The target is the ribosomal protein S24/S35 mitochondrial conserved domain-containing protein from Chaetomiaceae.

Target sequence: MFRGTLRRFKPLPANKSPPIFQNYPIISTQTTPGADLSPQALQAFEPSERVAKFAAEHKISFPFALRLMPGQKVKDFPLRVSIAPRNVFSMYHLKYLGPFEHPLISKVLYTYEQEKKTKPLWCYVQGFSTADNSNAVVRQTSERVVRAALFRALNAAGYDSFGKSLDGSKKDLRGSIRVAVAEPKAIMKIEFDKLLGYLTKLVANAIPRLDGSSPGPPQRPRKPSTSRG

Starting minibinder: GEEQRYQDILMQAMLFQEEAEADPDDEEVIKKAFDFMKKEANKESVEEIKKEKKEEGLSMLEIALILLLALMAIIIRRLHILSLQ

In silico complex, binder last:
């Protein structure tokens, strides 16, 4: 348990509450449900002023802008593919992007500045082990296999792994694709050609949303507060 | 390690939120989100979550999304603290 956890009260009995959850009730009490306006519970998601200016200047969104693609066969291919019309920060970098400036923030933002200059399409392939308890080797191997299939699907559609047109005949893809590998063990059992065929179809469906030929998905209304219903 | 566990929880929470937003009427997704929250809340006090839910009179979808958002805020704060070590 980290000593950096905020301690804003004393009277709660400690017998049921680990230190993290004691902060959670205080945040919840101070955060009236109205998600875009909740002050304390959402400050961990709220960027610092420096990050907010950087994101606006470079037209980079947070990973919360990702939306699931429709028509996925999740029982056959335990992947979750989401897209956004803008480049998004990696979810693994959210810990640097919060309201309290991180010592590494300058290095992190510099990296994104360089990525923005050279890579119109940002592709993330990120495995997680909550469902199948896979170890790091299986998770990382599944990520490499899925990444290879994704890049070959892009290549077959005429783009490199950065979304640039291979021969210049097409508009570059711009935005983000995130492929979450939900069951790394199950992915390792799928024939590569079947995985490639599946991702080829998903890439074809994603291209109109990433090459400027279709409006982005309709933006959902901001999540209403309780007063907005 | 511990950081990987929190990153996995964060990814799972983000995906439940995306799934619930994609099909607000799918009760199975909403139930999975509540079951996931209950599992992680067994490491935390459940009474505060129930109190907030009871007081607000929100639809089940809205309550699930608020709880997922709160869990994500806690996990990101834990990851931030770990990154300073």
């Amino acid at each position: 348990m980290f000593r950096g956890t905020l301690r804003r009260f004393k009277p709660l009995p400690a017998n049921k509450s680990p230190p993290i959850f004691q902060n959670y009730p205080i945040i919840s009490t101070q955060t009236t449900p109205g998600a875009d306006l909740s002050p304390q519970a959402l400050q961990a998601f709220e960027p610092s002023e420096r990050v907010a200016k950087f994101a606006a200047e470079h037209k980079i969104s947070f990973p919360f802008a990702l939306r699931l693609m429709p028509g996925q066969k999740v029982k056959d291919f335990p992947l979750r593919v989401s897209i956004a019309p803008r480049n998004v920060f990696s979810m693994y970098h959210l810990k640097y992007l919060g309201p309290f400036e991180h010592p590494l923030i300058s290095k992190v933002l510099y990296t994104y500045e360089q990525e923005k200059k050279t890579k119109p399409l940002w592709c993330y392939v990120q495995g997680f082990s909550t469902a199948d308890n896979s170890n790091a080797v299986v998770r990382q191997t599944s990520e490499r296999v899925v990444r290879a299939a994704l890049f070959r699907a892009l290549n077959a559609a005429g783009y490199d792994s950065f979304g640039k047109s291979l021969d210049g005949s097409k508009k570059d893809l711009r935005g983000s694709i995130r492929v979450a590998v939900a069951e790394p063990k199950a992915i390792m059992k799928i024939e590569f050609d079947k995985l490639l065929g599946y991702l080829t179809k998903l890439v074809a469906n994603a291209i109109p949303r990433l090459d400027g030929s279709s409006p982005g998905p309709p933006q959902r209304p901001r999540k209403p507060s309780t007063s907005r219903g | 390690g511990e950081e990987q566990r929190y990153q996995d929880i964060l990814m799972q929470a983000m995906l439940f939120q995306e799934e619930a937003e994609a099909d607000p009427d799918d009760e199975e997704v909403i139930k999975k989100a509540f079951d996931f929250m209950k599992k992680e809340a067994n490491k935390e006090s459940v009474e505060e979550i129930k109190k907030e839910k009871k007081e607000e009179g929100l639809s089940m979808l809205e309550i699930a999304l608020i709880l997922l958002l709160a869990l994500m805020a806690i996990i990101i704060r834990r990851l931030h603290i770990l990154s300073l070590q």

All structures and effects described here come from computation, and none has been measured experimentally.

The first mutant, Q4S/S45Q/R78E, ranks far higher than the starting design. The pose shifts, and on helix 3, where S45 only grazed the target, Q45 lies against a target loop at D36 and L37, hydrogen bonding to D36 and to the L37 backbone. Glutamine has the reach for this that serine lacks. On helix 1, S4 gives up a hydrogen bond to target R139, while position 78 on helix 4 stays peripheral. Q45 makes the most visible gain, but the three edits cannot be separated here, and all pass into the running best.

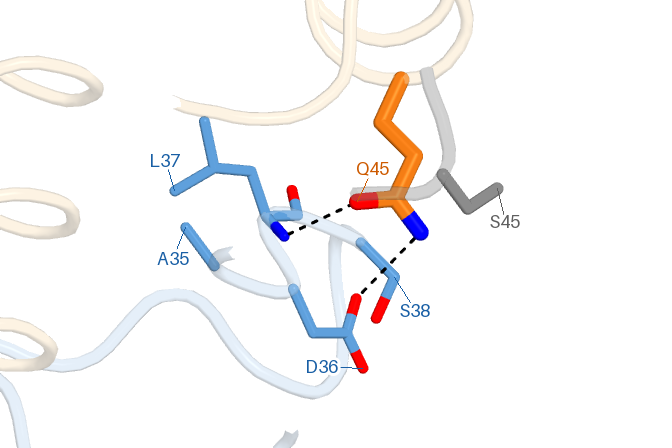
S45Q near target D36 and L37, with the old binder laid onto the new pose, the old side chain gray, the new one orange and target residues blue. Here and below, any dashes link polar atoms that lie close in one sampled model; the description keeps to bonds found in a majority of the models.

S4Q/Q45S/L61S leaves predicted affinity about the same. Q4 recovers its hydrogen bond to target R139, S45 lets go of target D36 and L37, and binder position 61 has no lasting contact either way. Undoing two of the previous edits thus costs little, which may point to R78E as a contributor in this background, although L61S clouds the comparison and the faint contacts of E78 offer no explanation. The running best is unchanged.

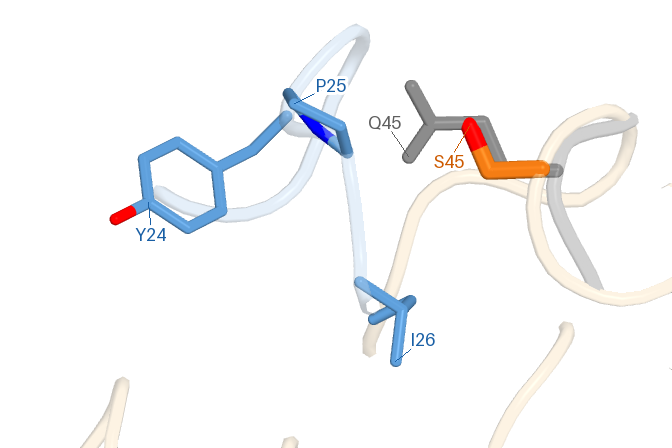
Q45S with target Y24, P25 and I26, the old binder laid onto the new pose.

With E18L/E62R/L69F, predicted affinity decreases sharply. The mutant cannot be placed reliably on the target, so only the old contacts guide us. E18 on helix 1 hydrogen bonds to target S82 and forms a salt bridge with R178, neither of which leucine can do. That is a plausible cause, but helix 4 changes too, at E62, which rested on target F9, and at the lightly engaged L69.

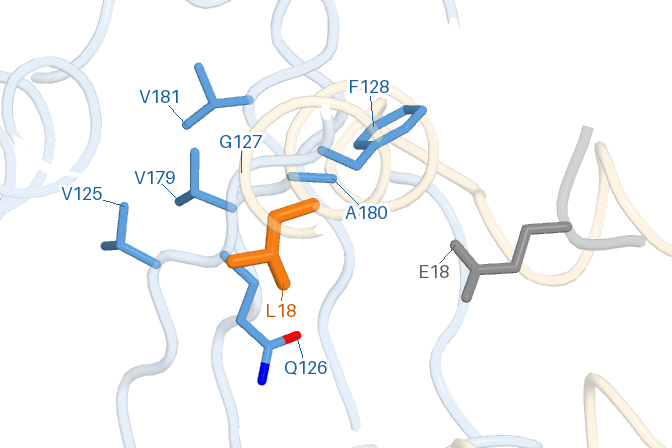
E18L laid onto the earlier pose, near target Q126, F128 and A180.

M14L/M72Y also ranks far lower. Both methionines, one on helix 1 and one on helix 4, lean on target F64, and neither replacement does. L14 retains target P63 and M91, while Y72 merely brushes F45 and L94. As the pose shifts, binder I76 also loses target F45. Flexible methionines probably fit around the F64 ring better than these branched or rigid side chains, though either edit could dominate.

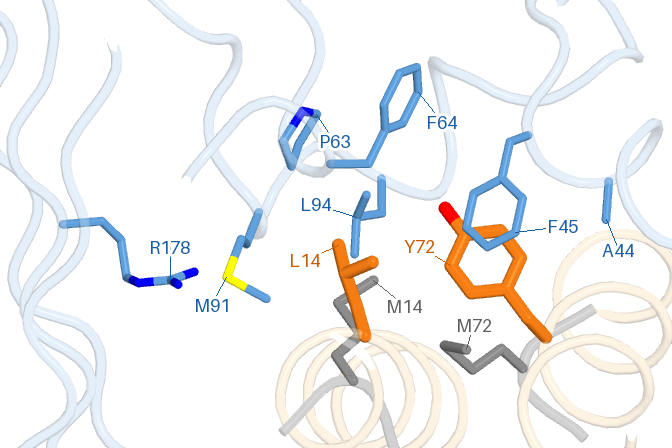
M14L and M72Y among target F45, P63, F64, M91 and L94.

N42M/E62Q/L84Y is expected to reduce affinity greatly, and it yields no trustworthy model of the complex. In the running best, L84 at the end of helix 4 sits against target H102 and P103, where a larger, more polar tyrosine may fit poorly. Binder E62 contacts target F9, and the loop residue N42 skims target G34 and A35, so those edits may contribute as well.

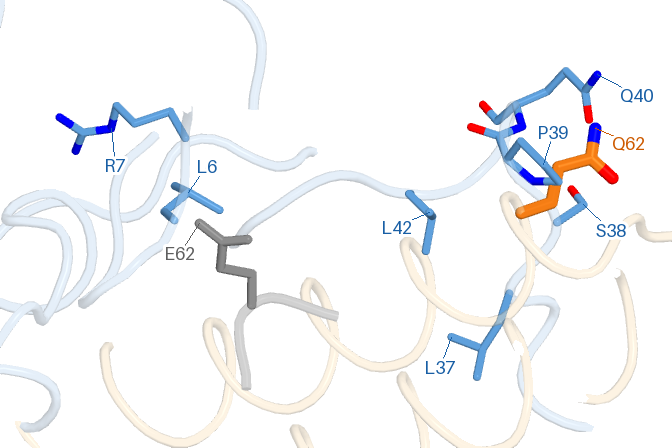
E62Q laid onto the earlier pose, near target L6, R7, L37 and P39.

The mutant M11I/S83Q ranks lower. On helix 1, I11 keeps methionine's contacts with target M91, Q126 and F128 but no longer reaches R178. On helix 4, Q83 spreads over target K95, Y96 and H102 but lacks serine's hydrogen bond to H102. The cost could come from that missing bond or from placing a beta-branched residue in a closely packed stretch of helix.

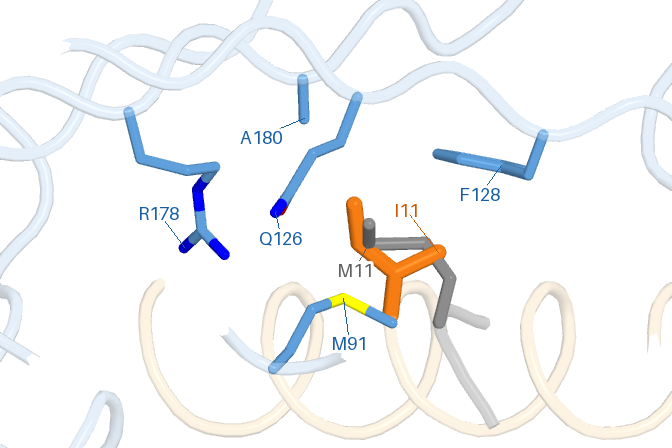
M11I against target M91, Q126, F128, R178 and A180.

A73D/H80E makes little difference to predicted affinity. Both edits put acids on helix 4. D73 keeps target A44 but loses F45, and E80 stays against target K95 while losing F100, H102 and the hydrogen bond to the K95 backbone. Attraction between glutamate and lysine might compensate, but the contacts do not really explain the tolerance. Neither edit is kept.

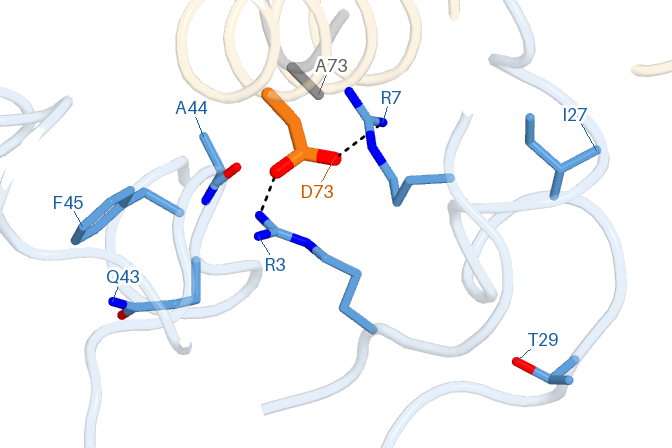
A73D beside target Q43, A44 and F45.

For E21S/R77Y, predicted affinity decreases steeply, and the binding mode becomes uncertain. E21 on helix 1 had a salt bridge with target R67 and lay against target F21, and serine has neither its charge nor its length. R77 on helix 4 rested on target F100. Either the lost ion pair or the rigid ring at 77 could be responsible.

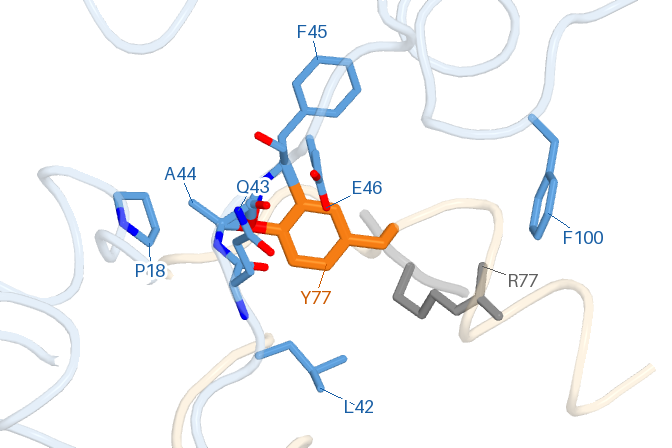
R77Y with target Q43, F45 and F100.

L15M/Q45M ranks far lower, and the binder adopts a different pose. On helix 1, M15 meets the same target residues as leucine did, R80, F128 and A180, whereas M45 loses the hold on target D36 and L37. Serine at 45 lost that hold without an evident penalty, so the missing hydrogen bonds are an incomplete explanation. Leucine's shape may matter at 15, or either methionine may favor the other arrangement.

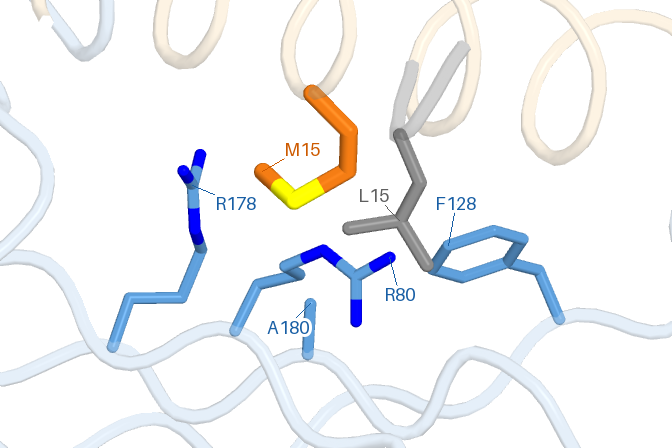
L15M against target R80, F128, R178 and A180.

A large reduction in affinity is expected from N42K/L69M/R77M. No dependable pose emerges, and the old contacts say little, since binder N42 and L69 touch the target only lightly. R77 has the firmest contact, with target F100. This mutant shares the loss of that arginine with E21S/R77Y, which is suggestive, but neither isolates it.

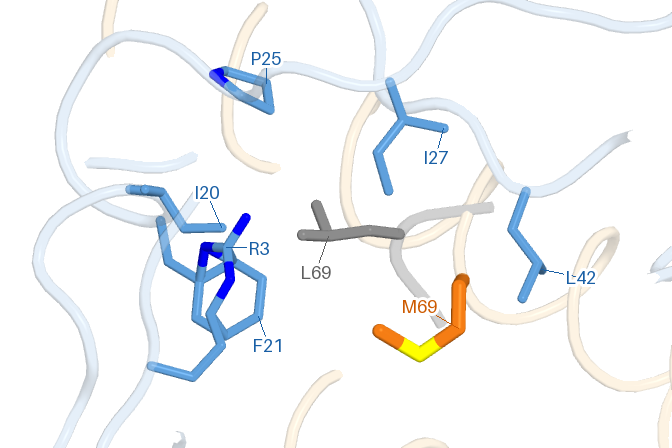
L69M laid onto the earlier pose, near target I20, F21, I27 and L42.

E18Y/A41M/E52Y ranks about level with the running best. Y18 gives up the salt bridge but hydrogen bonds to target R178 and the P63 backbone, with its ring against F64, L66 and L68. Set beside the mutant carrying E18L, this suggests that position 18 needs hydrogen bonding more than it needs charge. In the binder loop, M41 trades target L37 for I27, and Y52 on helix 3 finds no stable partner. These edits are not carried forward.

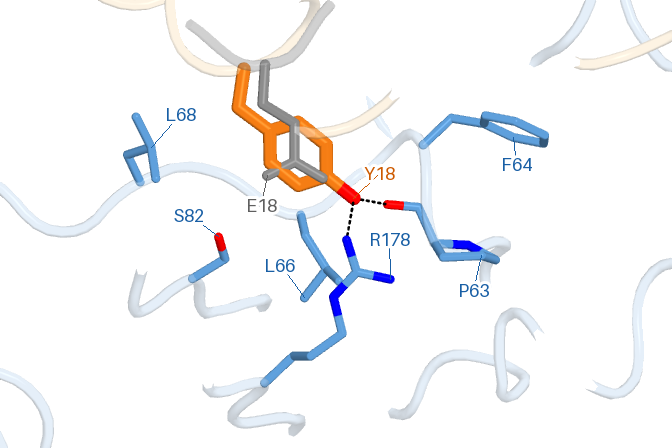
E18Y among target P63, F64, L66, L68, S82 and R178.

S4Y/A41Q/L84M brings a large decrease in predicted affinity, with the binder docked differently. Y4 gains packing against target R139, but Q41 leaves target L37, and M84 comes away from target H102 and P103. Losing two separate nonpolar contacts probably outweighs the gain. L84 has now been replaced in two much weaker-ranking mutants, although always alongside other edits.

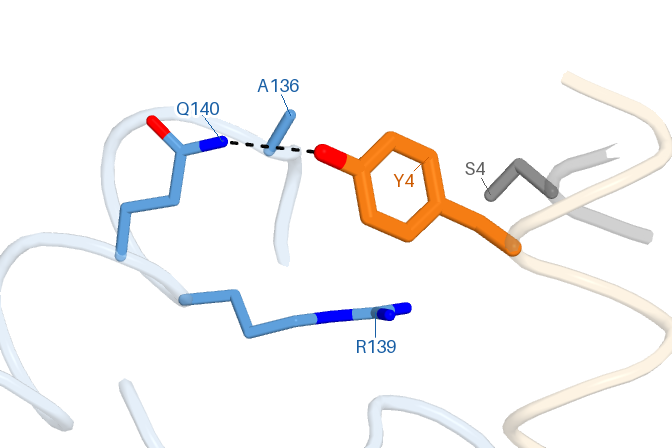
S4Y beside target A136, R139 and Q140.

L69R/E78R is expected to enhance affinity and becomes the running best. Both edits lie on helix 4, and the second restores the starting residue. Their own contacts are light: R69 grazes target Q43, A44 and F45, and R78 skims the target loop from T32 to D36. The pose shifts, and added positive charge near target D36 might help. However, R78 was also in the much lower-ranked start, so the gain more likely reflects R69 or the combination with its surroundings.

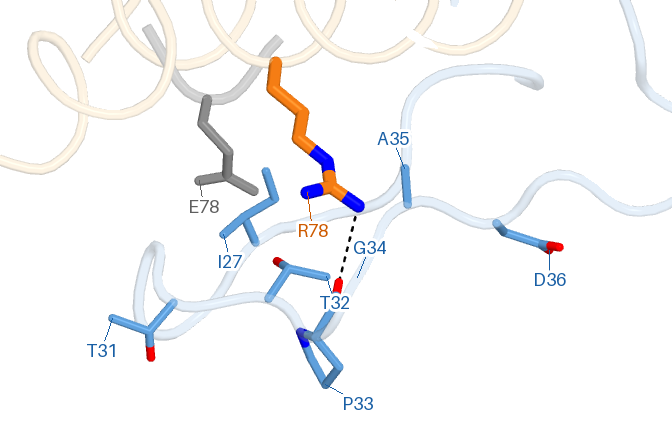
E78R along target T31, T32, P33, G34, A35 and D36.

On this new background, E2L/M11F/I74K leaves the ranking essentially unchanged. F11 keeps all of methionine's partners and adds target G127, so there appears to be room for a ring. Nearby, binder D8 gains hydrogen bonds to target T130, while binder L10 and L15 lose target M91 and R80, respectively. K74 on helix 4 moves from target A35 and L37 to D36 and A41, and L2 makes no persistent contact. Gains and losses may cancel, and the edits are set aside.

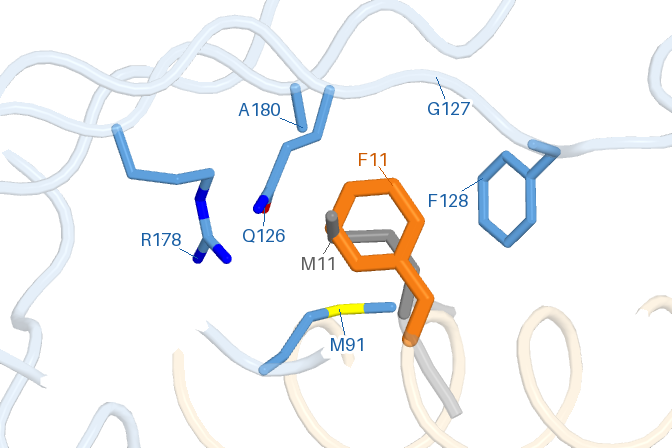
M11F against target M91, Q126, G127, F128, R178 and A180.

Predicted affinity also holds steady with M11L/Q45G, which is not retained. L11 covers target M91, Q126, F128 and A180 but misses R178, suggesting that this contact is dispensable and that the M11I/S83Q result has another cause. G45 only brushes target L37, and binder N42 loses its backbone hydrogen bond with target A35. New hydrogen bonds from binder D8 to target S129 and T130 may make up the difference.

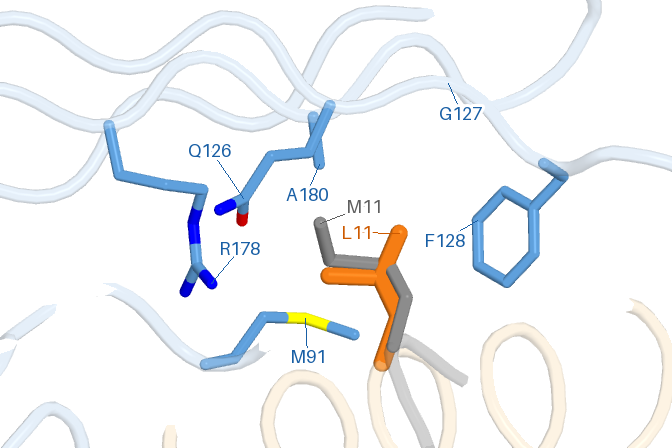
M11L with target M91, Q126, F128, R178 and A180.

I76M/R77Y/I81V, all on helix 4, ranks lower. M76 keeps target F45 and L94, and Y77 gains P19 and F100, but the shorter V81 no longer reaches target Y24. The pose shifts, breaking the salt bridge from binder E21 to target R67 and the hydrogen bond from binder D8 to the target S129 backbone. These losses probably outweigh the new packing, though no single edit can be blamed.

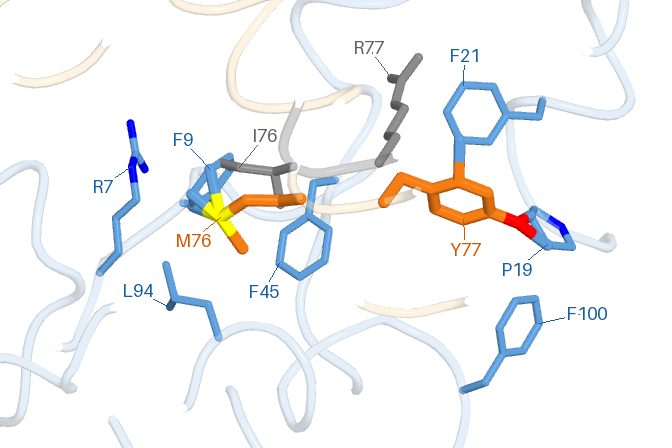
R77Y and I76M with target P19, F45, L94 and F100.

The best design overall comes from the L69R/E78R mutant. It differs from the start by Q4S/S45Q/L69R, ranks far higher and has a confidently predicted interface.

Final sequence: GEESRYQDILMQAMLFQEEAEADPDDEEVIKKAFDFMKKEANKEQVEEIKKEKKEEGLSMLEIALILLRALMAIIIRRLHILSLQ

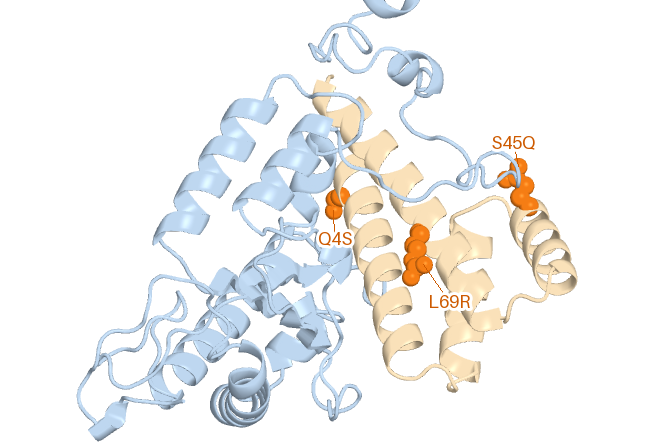
The whole final complex, with the target pale blue, the binder pale orange and the side chains of Q4S/S45Q/L69R as orange spheres.

The predictions favor a binder whose helix 1 lays a hydrophobic stripe, L10, M11, M14 and L15, across target F64, M91, F128 and A180. Acids flank that stripe, with binder E3, E18, E19 and E21 pairing with target K95, R178, R80 and R67, respectively. Position 11 accepts methionine, leucine or phenylalanine, and position 18 accepts a long hydrogen-bonding side chain, glutamate or tyrosine.

Helix 4 supplies the other main surface, with nonpolar M72 on target F64, I76 on F45 and L94, I81 on Y24 and L84 on H102 and P103, plus a small polar S83 that hydrogen bonds to H102. The highest-ranked combination also has arginines at 69, 77 and 78, and Q45 on the target's D36 and L37, although mutants with serine or glycine at 45 hold their rank. The predictions disfavor mutants that pull the methionines off target F64, put leucine at 18 or isoleucine at 11, or replace binder L15, E21, N42, E62, R77 or L84. Because each of those edits came with others, they are risks to test singly before treating them as rules.